Substitutions in a minibinder against lactoylglutathione lyase

The target was lactoylglutathione lyase from Eubacteriales: MDKPIEDMRLAQIGFLVNDIEKTKKEFARFFGVEEPETVNSGEFEITKTQYRGEPAPKAKCYMTFFYFGDLQMELIQPNEEPSIWKEHLEQFGEGIHHISFNVKGMQKTISACEDWGMELLQKGEYRRGNGRYAFMDALDSLKVVVELLERDE

The starting design was a helical minibinder of 74 residues: MDEIEEQFGVSSPFVSQVNQAVTGLAQRYGEEEVVRRMLEWYGQYYDVYASDDPDNFPTKEQFVEIVRKLIALQ

A model of the two together, with the target as the first chain:
């Protein structure tokens, strides 16, 4: 496969933060907009989170989003349980964690990313059960985590 | 902006975020292209801003109506 991702439009830049309400307020002030809602990642019965190949029933985070038309910015505050969010935050601190792309056919795309040389770090379903994400490790090659996003529209 | 909140039963933060996106897109694209691009994000807005009752969140048609109203305010 020449490229693992068909739609190469950058969809999201995601940040890991220690205090989402404080950082969200600063970004809202900088952008000149009202603070967006903060939501949680959802319950394991729906999300079915797998962290490094193992079920992670207690891995959760808070999330908030700013929208810039073609690009979304996400802030993530993980809880204290093991997850790729917590692992990355502990190892590298606050800052940009991933770039994201919308895909169709999540398992096929994960496999294509693995063939490209990325390791699957974590995957799960969205909190409302209408889509899924996967984090692919491209730190050695691309210097960033690549996130795959798919929504069941 | 207050009219949109009242007419569609949506929150001020929701309208603010949709307007931020529309404002950016309307600088570069005409109305129909803005609508098309905003619709790609409908599911994400639903995920964040819908209550436990999905009938309380705008339909795709209503979301388009919100977007067109915001474009007109540019």
């Amino acid at each position: 496969m020449d490229k693992p991702i068909e739609d190469m439009r950058l969809a999201q830049i995601g940040f890991l933060v220690n205090d989402i309400e404080k950082t969200k307020k600063e970004f809202a002030r900088f952008f000149g907009v009202e603070e967006p809602e903060t939501v949680n990642s959802g319950e394991f019965e729906i999300t079915k989170t797998q962290y490094r190949g193992e079920p992670a029933p207690k891995a959760k985070c808070y999330m908030t989003f700013f929208y810039f038309g073609d690009l979304q910015m996400e802030l993530i505050q993980p809880n204290e349980e093991p997850s790729i969010w917590k692992e990355h935050l502990e190892q590298f601190g606050e800052g940009i964690h991933h770039i994201s792309f919308n895909v169709k056919g999540m398992q096929k795309t994960i496999s294509a990313c693995e063939d490209w040389g990325m390791e699957l770090l974590q995957k799960g379903e969205y909190r409302r059960g209408n889509g899924r994400y996967a984090f692919m490790d491209a730190l050695d090659s691309l210097k960033v985590v690549v996130e795959l996003l798919e929504r069941d529209e | 902006m207050d009219e949109i909140e009242e007419q569609f039963g949506v929150s001020s933060p929701f309208v603010s975020q949709v307007n931020q996106a529309v404002t950016g897109l309307a600088q570069r694209y005409g109305e129909e292209e803005v609508v098309r691009r905003m619709l790609e994000w409908y599911g994400q807005y639903y995920d964040v801003y819908a209550s436990d009752d999905p009938d309380n969140f705008p339909t795709k048609e209503q979301f388009v109506e919100i977007v067109r109203k915001l474009i007109a305010l540019q």

The site centred on a target strand carrying F65, F66 and Y67. Around it lay an acidic loop from E34 to E37, a turn at G69 and D70, and the arginines R9, R127, R128 and R151. The binder met this surface mainly through its second and third helices. All structures and outcomes here were computed rather than measured, with each effect judged from a predicted interface.

Trial 1 made V48M in helix 3, where the valine rested against target F65. The model estimated that this diminished binding. The methionine kept F65 and reached target E37 and V39, so the extra reach apparently did not make up for losing a compact, branched side chain.

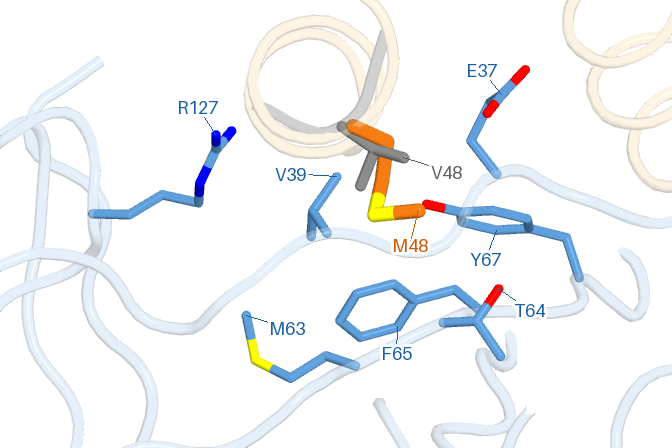
V48M near target E37, V39 and F65, with the old side chain gray, the new one orange and target residues blue. The close-ups each come from a single predicted structure, whose polar contacts are dashed; some don't hold up in repeat predictions, and the text doesn't count them.

Trial 2 evaluated Y45F, removing the hydroxyl from a helix 3 ring that lay against target Y67. The result was a tighter predicted binder, which became the running best. Phenylalanine kept the Y67 contact, while elsewhere binder Y29 engaged target D70 and hydrogen bonds to target E34 were lost. The hydroxyl may have been costly to bury without a partner.

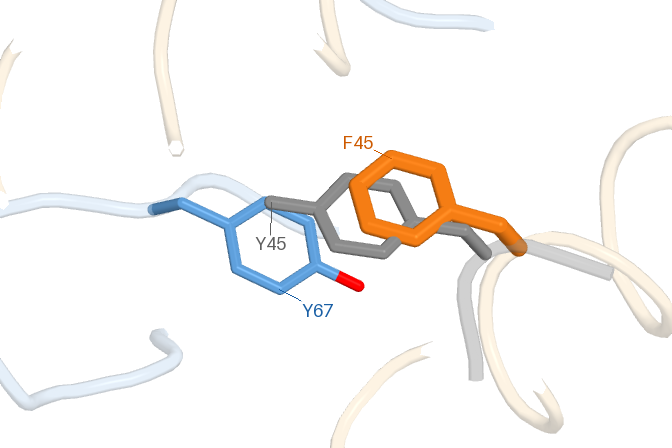
Y45F beside target Y67.

Trial 3 combined A21M+S51W. A21 in helix 2 touched target Y67, and the loop residue S51 only grazed target R128. The variant was expected to bind more weakly than the running best. Methionine extended to target G69 and D70, and tryptophan lay against R127 and R128. Binder R28 and Y29 lost their hold on D70, perhaps through crowding at that turn.

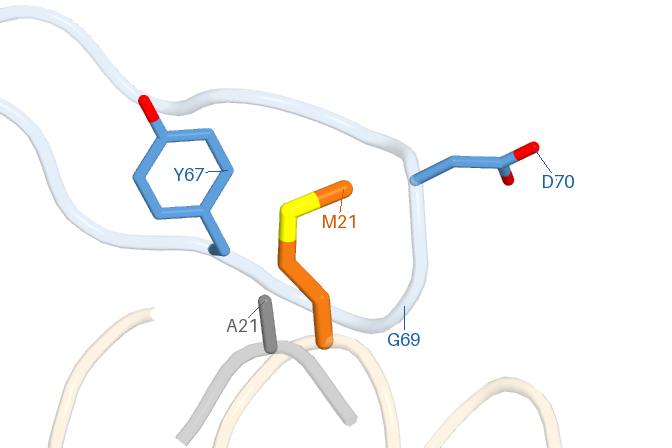
A21M with target Y67, G69 and D70.

Trial 4 was Q44I+K60R. Q44 in helix 3 touched target F65 and Q72 and hydrogen-bonded to R151, while K60 in helix 4 formed a salt bridge with target E153. In silico, the pair looked like a downgrade. Isoleucine kept the packing but could not make the side-chain hydrogen bond, and arginine scarcely reached E153. Either polar loss could have been responsible.

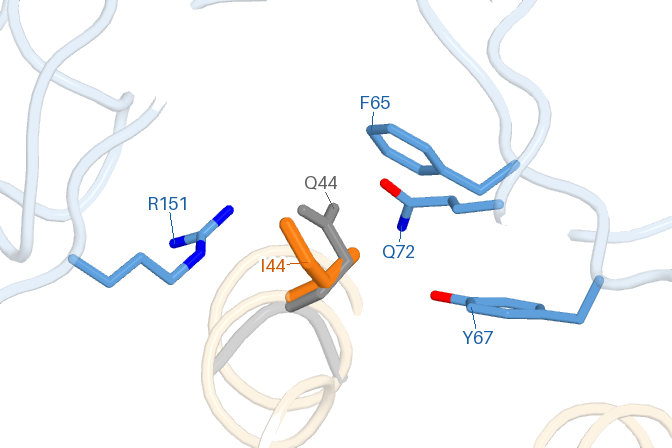
Q44I among target F65, Y67, Q72 and R151.

Trial 5, V48Y+K60Y, replaced the valine on target F65 and the lysine paired with target E153. It was predicted to be a setback. Binder Y48 touched target V39, F65 and R127, but Y60 formed no salt bridge, and binder Q44 shifted off F65 and R151. As with methionine, a larger residue at 48 may have fitted poorly.

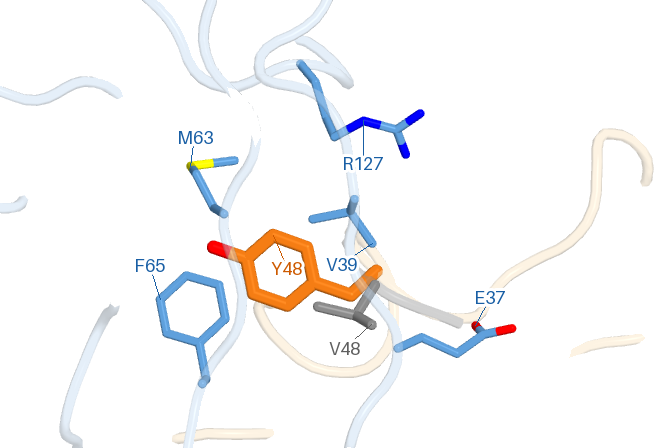
V48Y near target V39, F65 and R127.

Trial 6 made E40G+D47E in helix 3. E40 paired with target R9. D47 paired with target R151, hydrogen-bonded to N130, and held R127 and R128 through its backbone. The substitutions yielded a looser binder in the model. Glycine gave up R9 and may have destabilised the helix, while the longer glutamate kept R151 but lost N130.

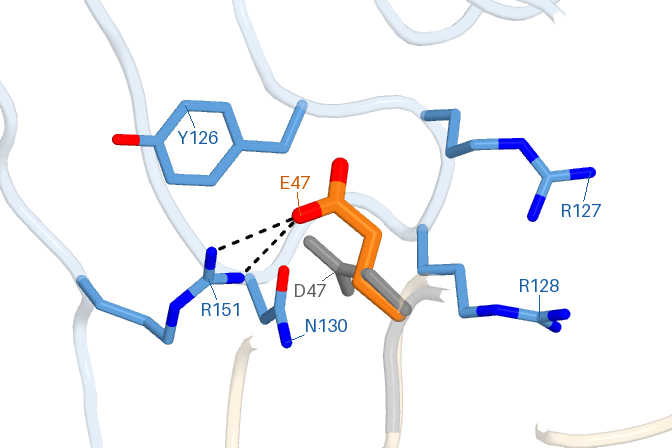
D47E with target Y126, R127, R128, N130 and R151.

Trial 7 introduced Q20Y in helix 2, where glutamine touched target V33. The model estimated that binding fell. The ring added contacts with target F31, Y67 and F68, but binder Q17 lost its hydrogen bond to the F65 backbone, and binder Y46 its bond to R128. Accommodating the ring may have shifted the binder.

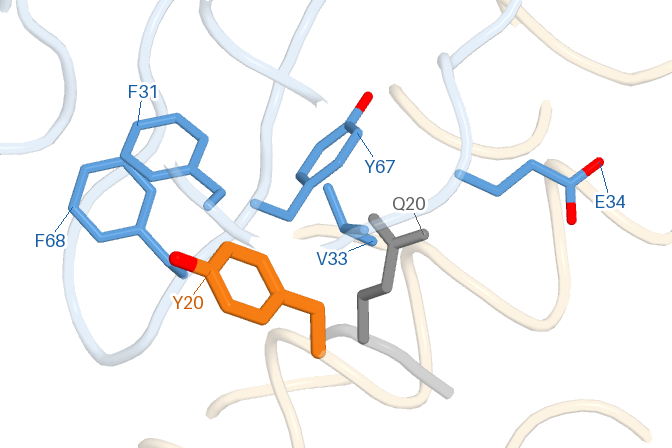
Q20Y among target F31, V33, Y67 and F68.

Trial 8 evaluated E40Y+Y46D, changing the partner of target R9 and a helix 3 tyrosine lying along target R128. The resulting binder was predicted to be far looser than the running best. Y40 hydrogen-bonded to target N102, and D46 formed a salt bridge with R128. These were presumably poor exchanges for the R9 pairing and the aromatic contact, and binder R28 and Y29 also let go of target D70.

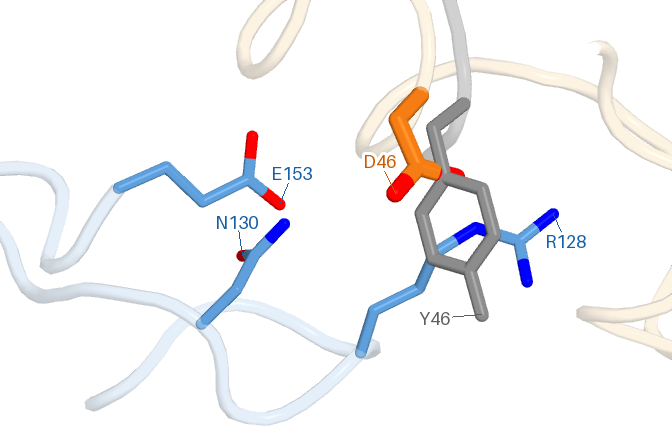
Y46D near target R128, N130 and E153.

Trial 9 made F45M, replacing the ring against target Y67. Weaker binding than the running best was expected of this variant. Methionine hardly met Y67, and binder A21 lost it too, suggesting that a flat ring served here better than a flexible hydrophobic chain.

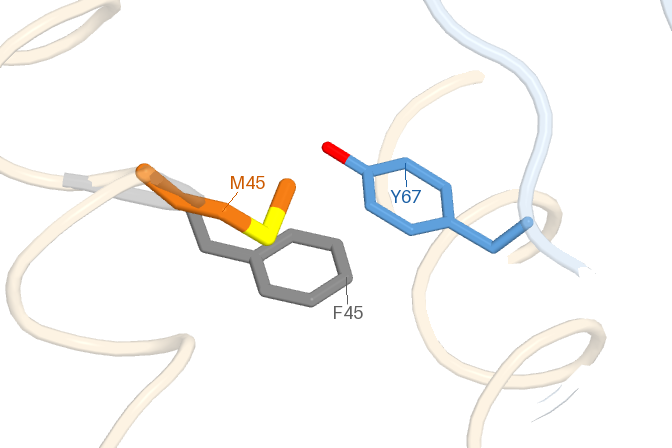
F45M beside target Y67.

Trial 10 was Q17A+E40R. Q17 in helix 2 touched target Y67 and hydrogen-bonded to the F65 backbone, and E40 paired with target R9. Computationally, this was a step down. Alanine only brushed Y67, and R40 placed a positive charge near R9. Repulsion was a plausible cause, though neither substitution was tested alone.

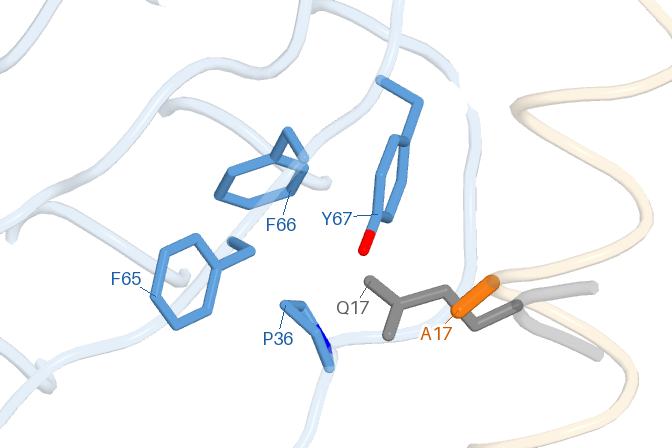
Q17A with target P36, F65, F66 and Y67.

Trial 11 made D47T, at the aspartate that engaged target R127, R128, N130 and R151. The prediction was a large setback. Threonine stayed against R127 and R128 but lost the R151 salt bridge and the hydrogen bonds to N130 and R128. This basic patch seemed to need a carboxylate.

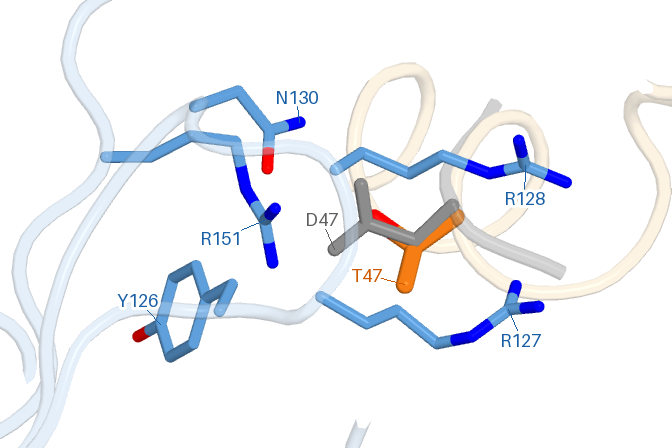
D47T with target R127, R128, N130 and R151.

Trial 12 combined W41M+S51D. W41 in helix 3 lay across target Y67, D70 and L71, and S51 sat at the fringe of target R128. Together they yielded a tighter modelled binder, the new running best. Methionine kept Y67 and D70, and helix 2 gained contacts with target E34 and P36, although binder R28 and Y29 lost bonds to D70. The slimmer side chain may have let the binder resettle. D51 made little contact, but its charge may have suited the nearby arginines.

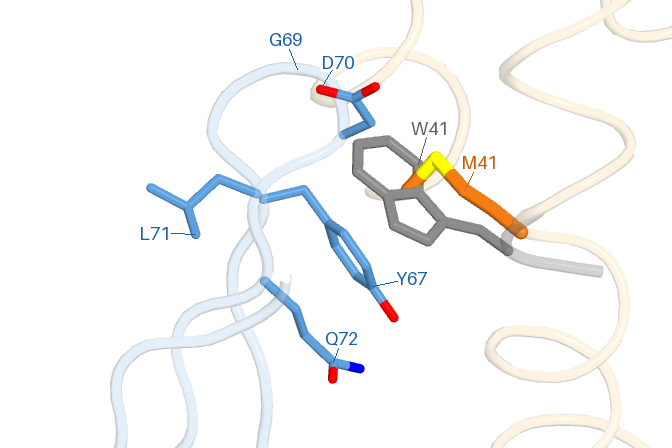
W41M near target Y67, D70 and L71.

Trial 13 made R37I in helix 3, where arginine paired with target D70 but also sat close to target R9. The model estimated essentially unchanged binding, and R37 was kept. Isoleucine rested against D70, so losing the salt bridge and relieving the repulsion may have cancelled out.

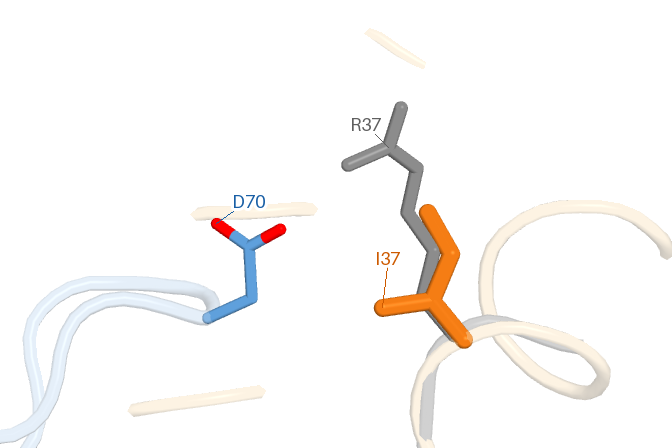
R37I beside target D70.

Trial 14 evaluated L25F+R37K, changing that arginine and a helix 2 leucine that covered target G69 and D70. The binder was predicted to be much looser than the running best. Phenylalanine touched the same residues, and lysine found no stable partner. Since isoleucine had dispensed with the salt bridge at no clear cost, bulk at 25 was a suspect, but the contacts did not explain so large a drop.

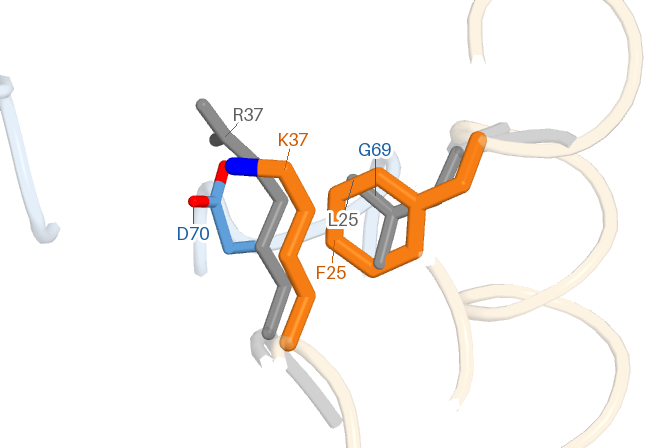
L25F+R37K with target G69 and D70.

Trial 15 made P13K+Q17A in helix 2. Proline touched target E34, while glutamine touched target P36 and Y67 and bonded to the F65 backbone. This variant was expected to bind more strongly, and it became the running best. Lysine lay along target E34 and E37 and hydrogen-bonded to the E35 backbone, while alanine kept Y67. A positive charge probably suited this acidic loop, though Q17A, present in both a losing and a winning pair, could have contributed.

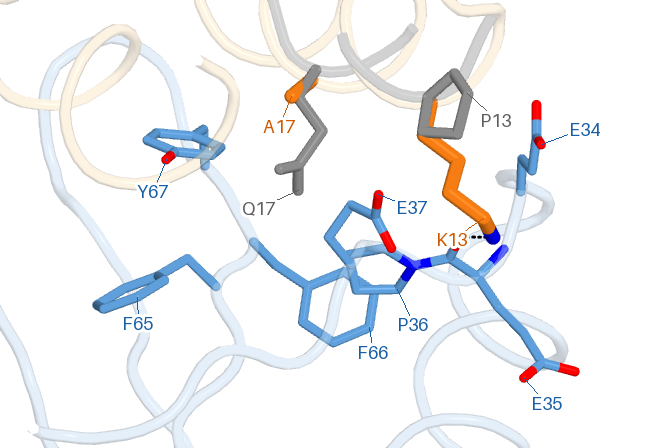
P13K+Q17A with target E34, E35, E37, F65 and Y67.

Trial 16 was L25K+M41L, at the leucine over target G69 and D70 and the methionine against target Y67 and D70. In silico, it looked like a severe downgrade. Lysine kept only G69 and formed no salt bridge with D70, and L41 had no lasting target contact. The likely cost was lost packing around the turn.

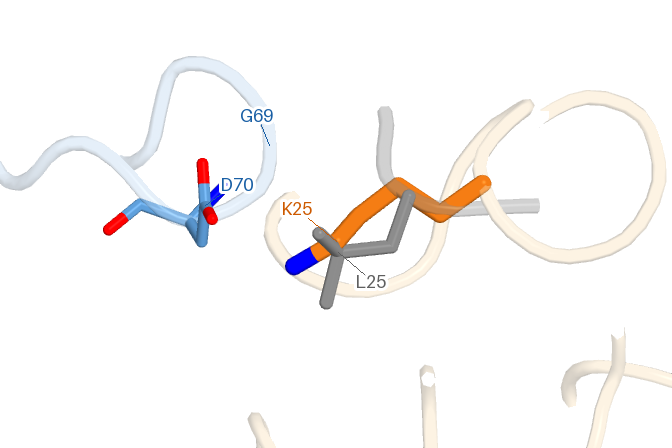
L25K beside target G69 and D70.

The best design overall came from trial 15, carried P13K+Q17A+W41M+Y45F+S51D, and ranked far above the start with a confidently predicted interface: MDEIEEQFGVSSKFVSAVNQAVTGLAQRYGEEEVVRRMLEMYGQFYDVYADDDPDNFPTKEQFVEIVRKLIALQ

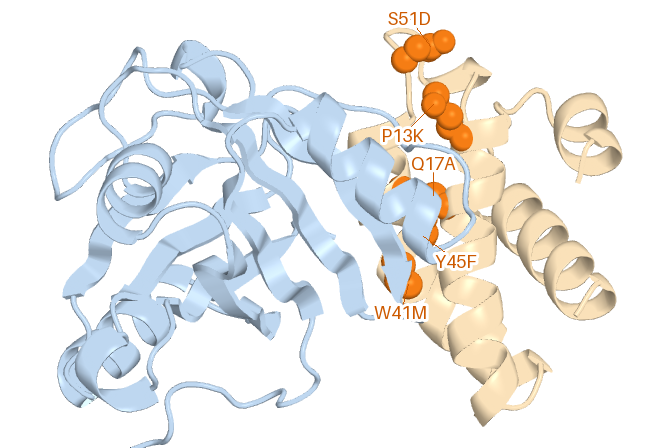
The final complex, with the target pale blue, the binder pale orange and side chains that differ from the start as orange spheres.

The predictions favored a binder that covered the target's aromatic strand and adjoining turn with well-fitted hydrophobic side chains: phenylalanine at 45 and methionine at 41 against Y67, valine at 48 against F65, and leucine at 25 over G69 and D70. Around these they favored complementary charges, most clearly aspartate at 47 for target R151 and N130. Paired substitutions also supported glutamate at 40 for target R9, lysine at 60 for E153, lysine at 13 for the acidic loop and tyrosine at 46 along R128. Binder position 37 accepted arginine or isoleucine, and 17 could be alanine alongside K13. The changes to avoid were adding bulk at 20, 21, 25 or 48, removing the ring at 45, and giving up the acids at 40 and 47. Touching more of the target often went with weaker predicted binding.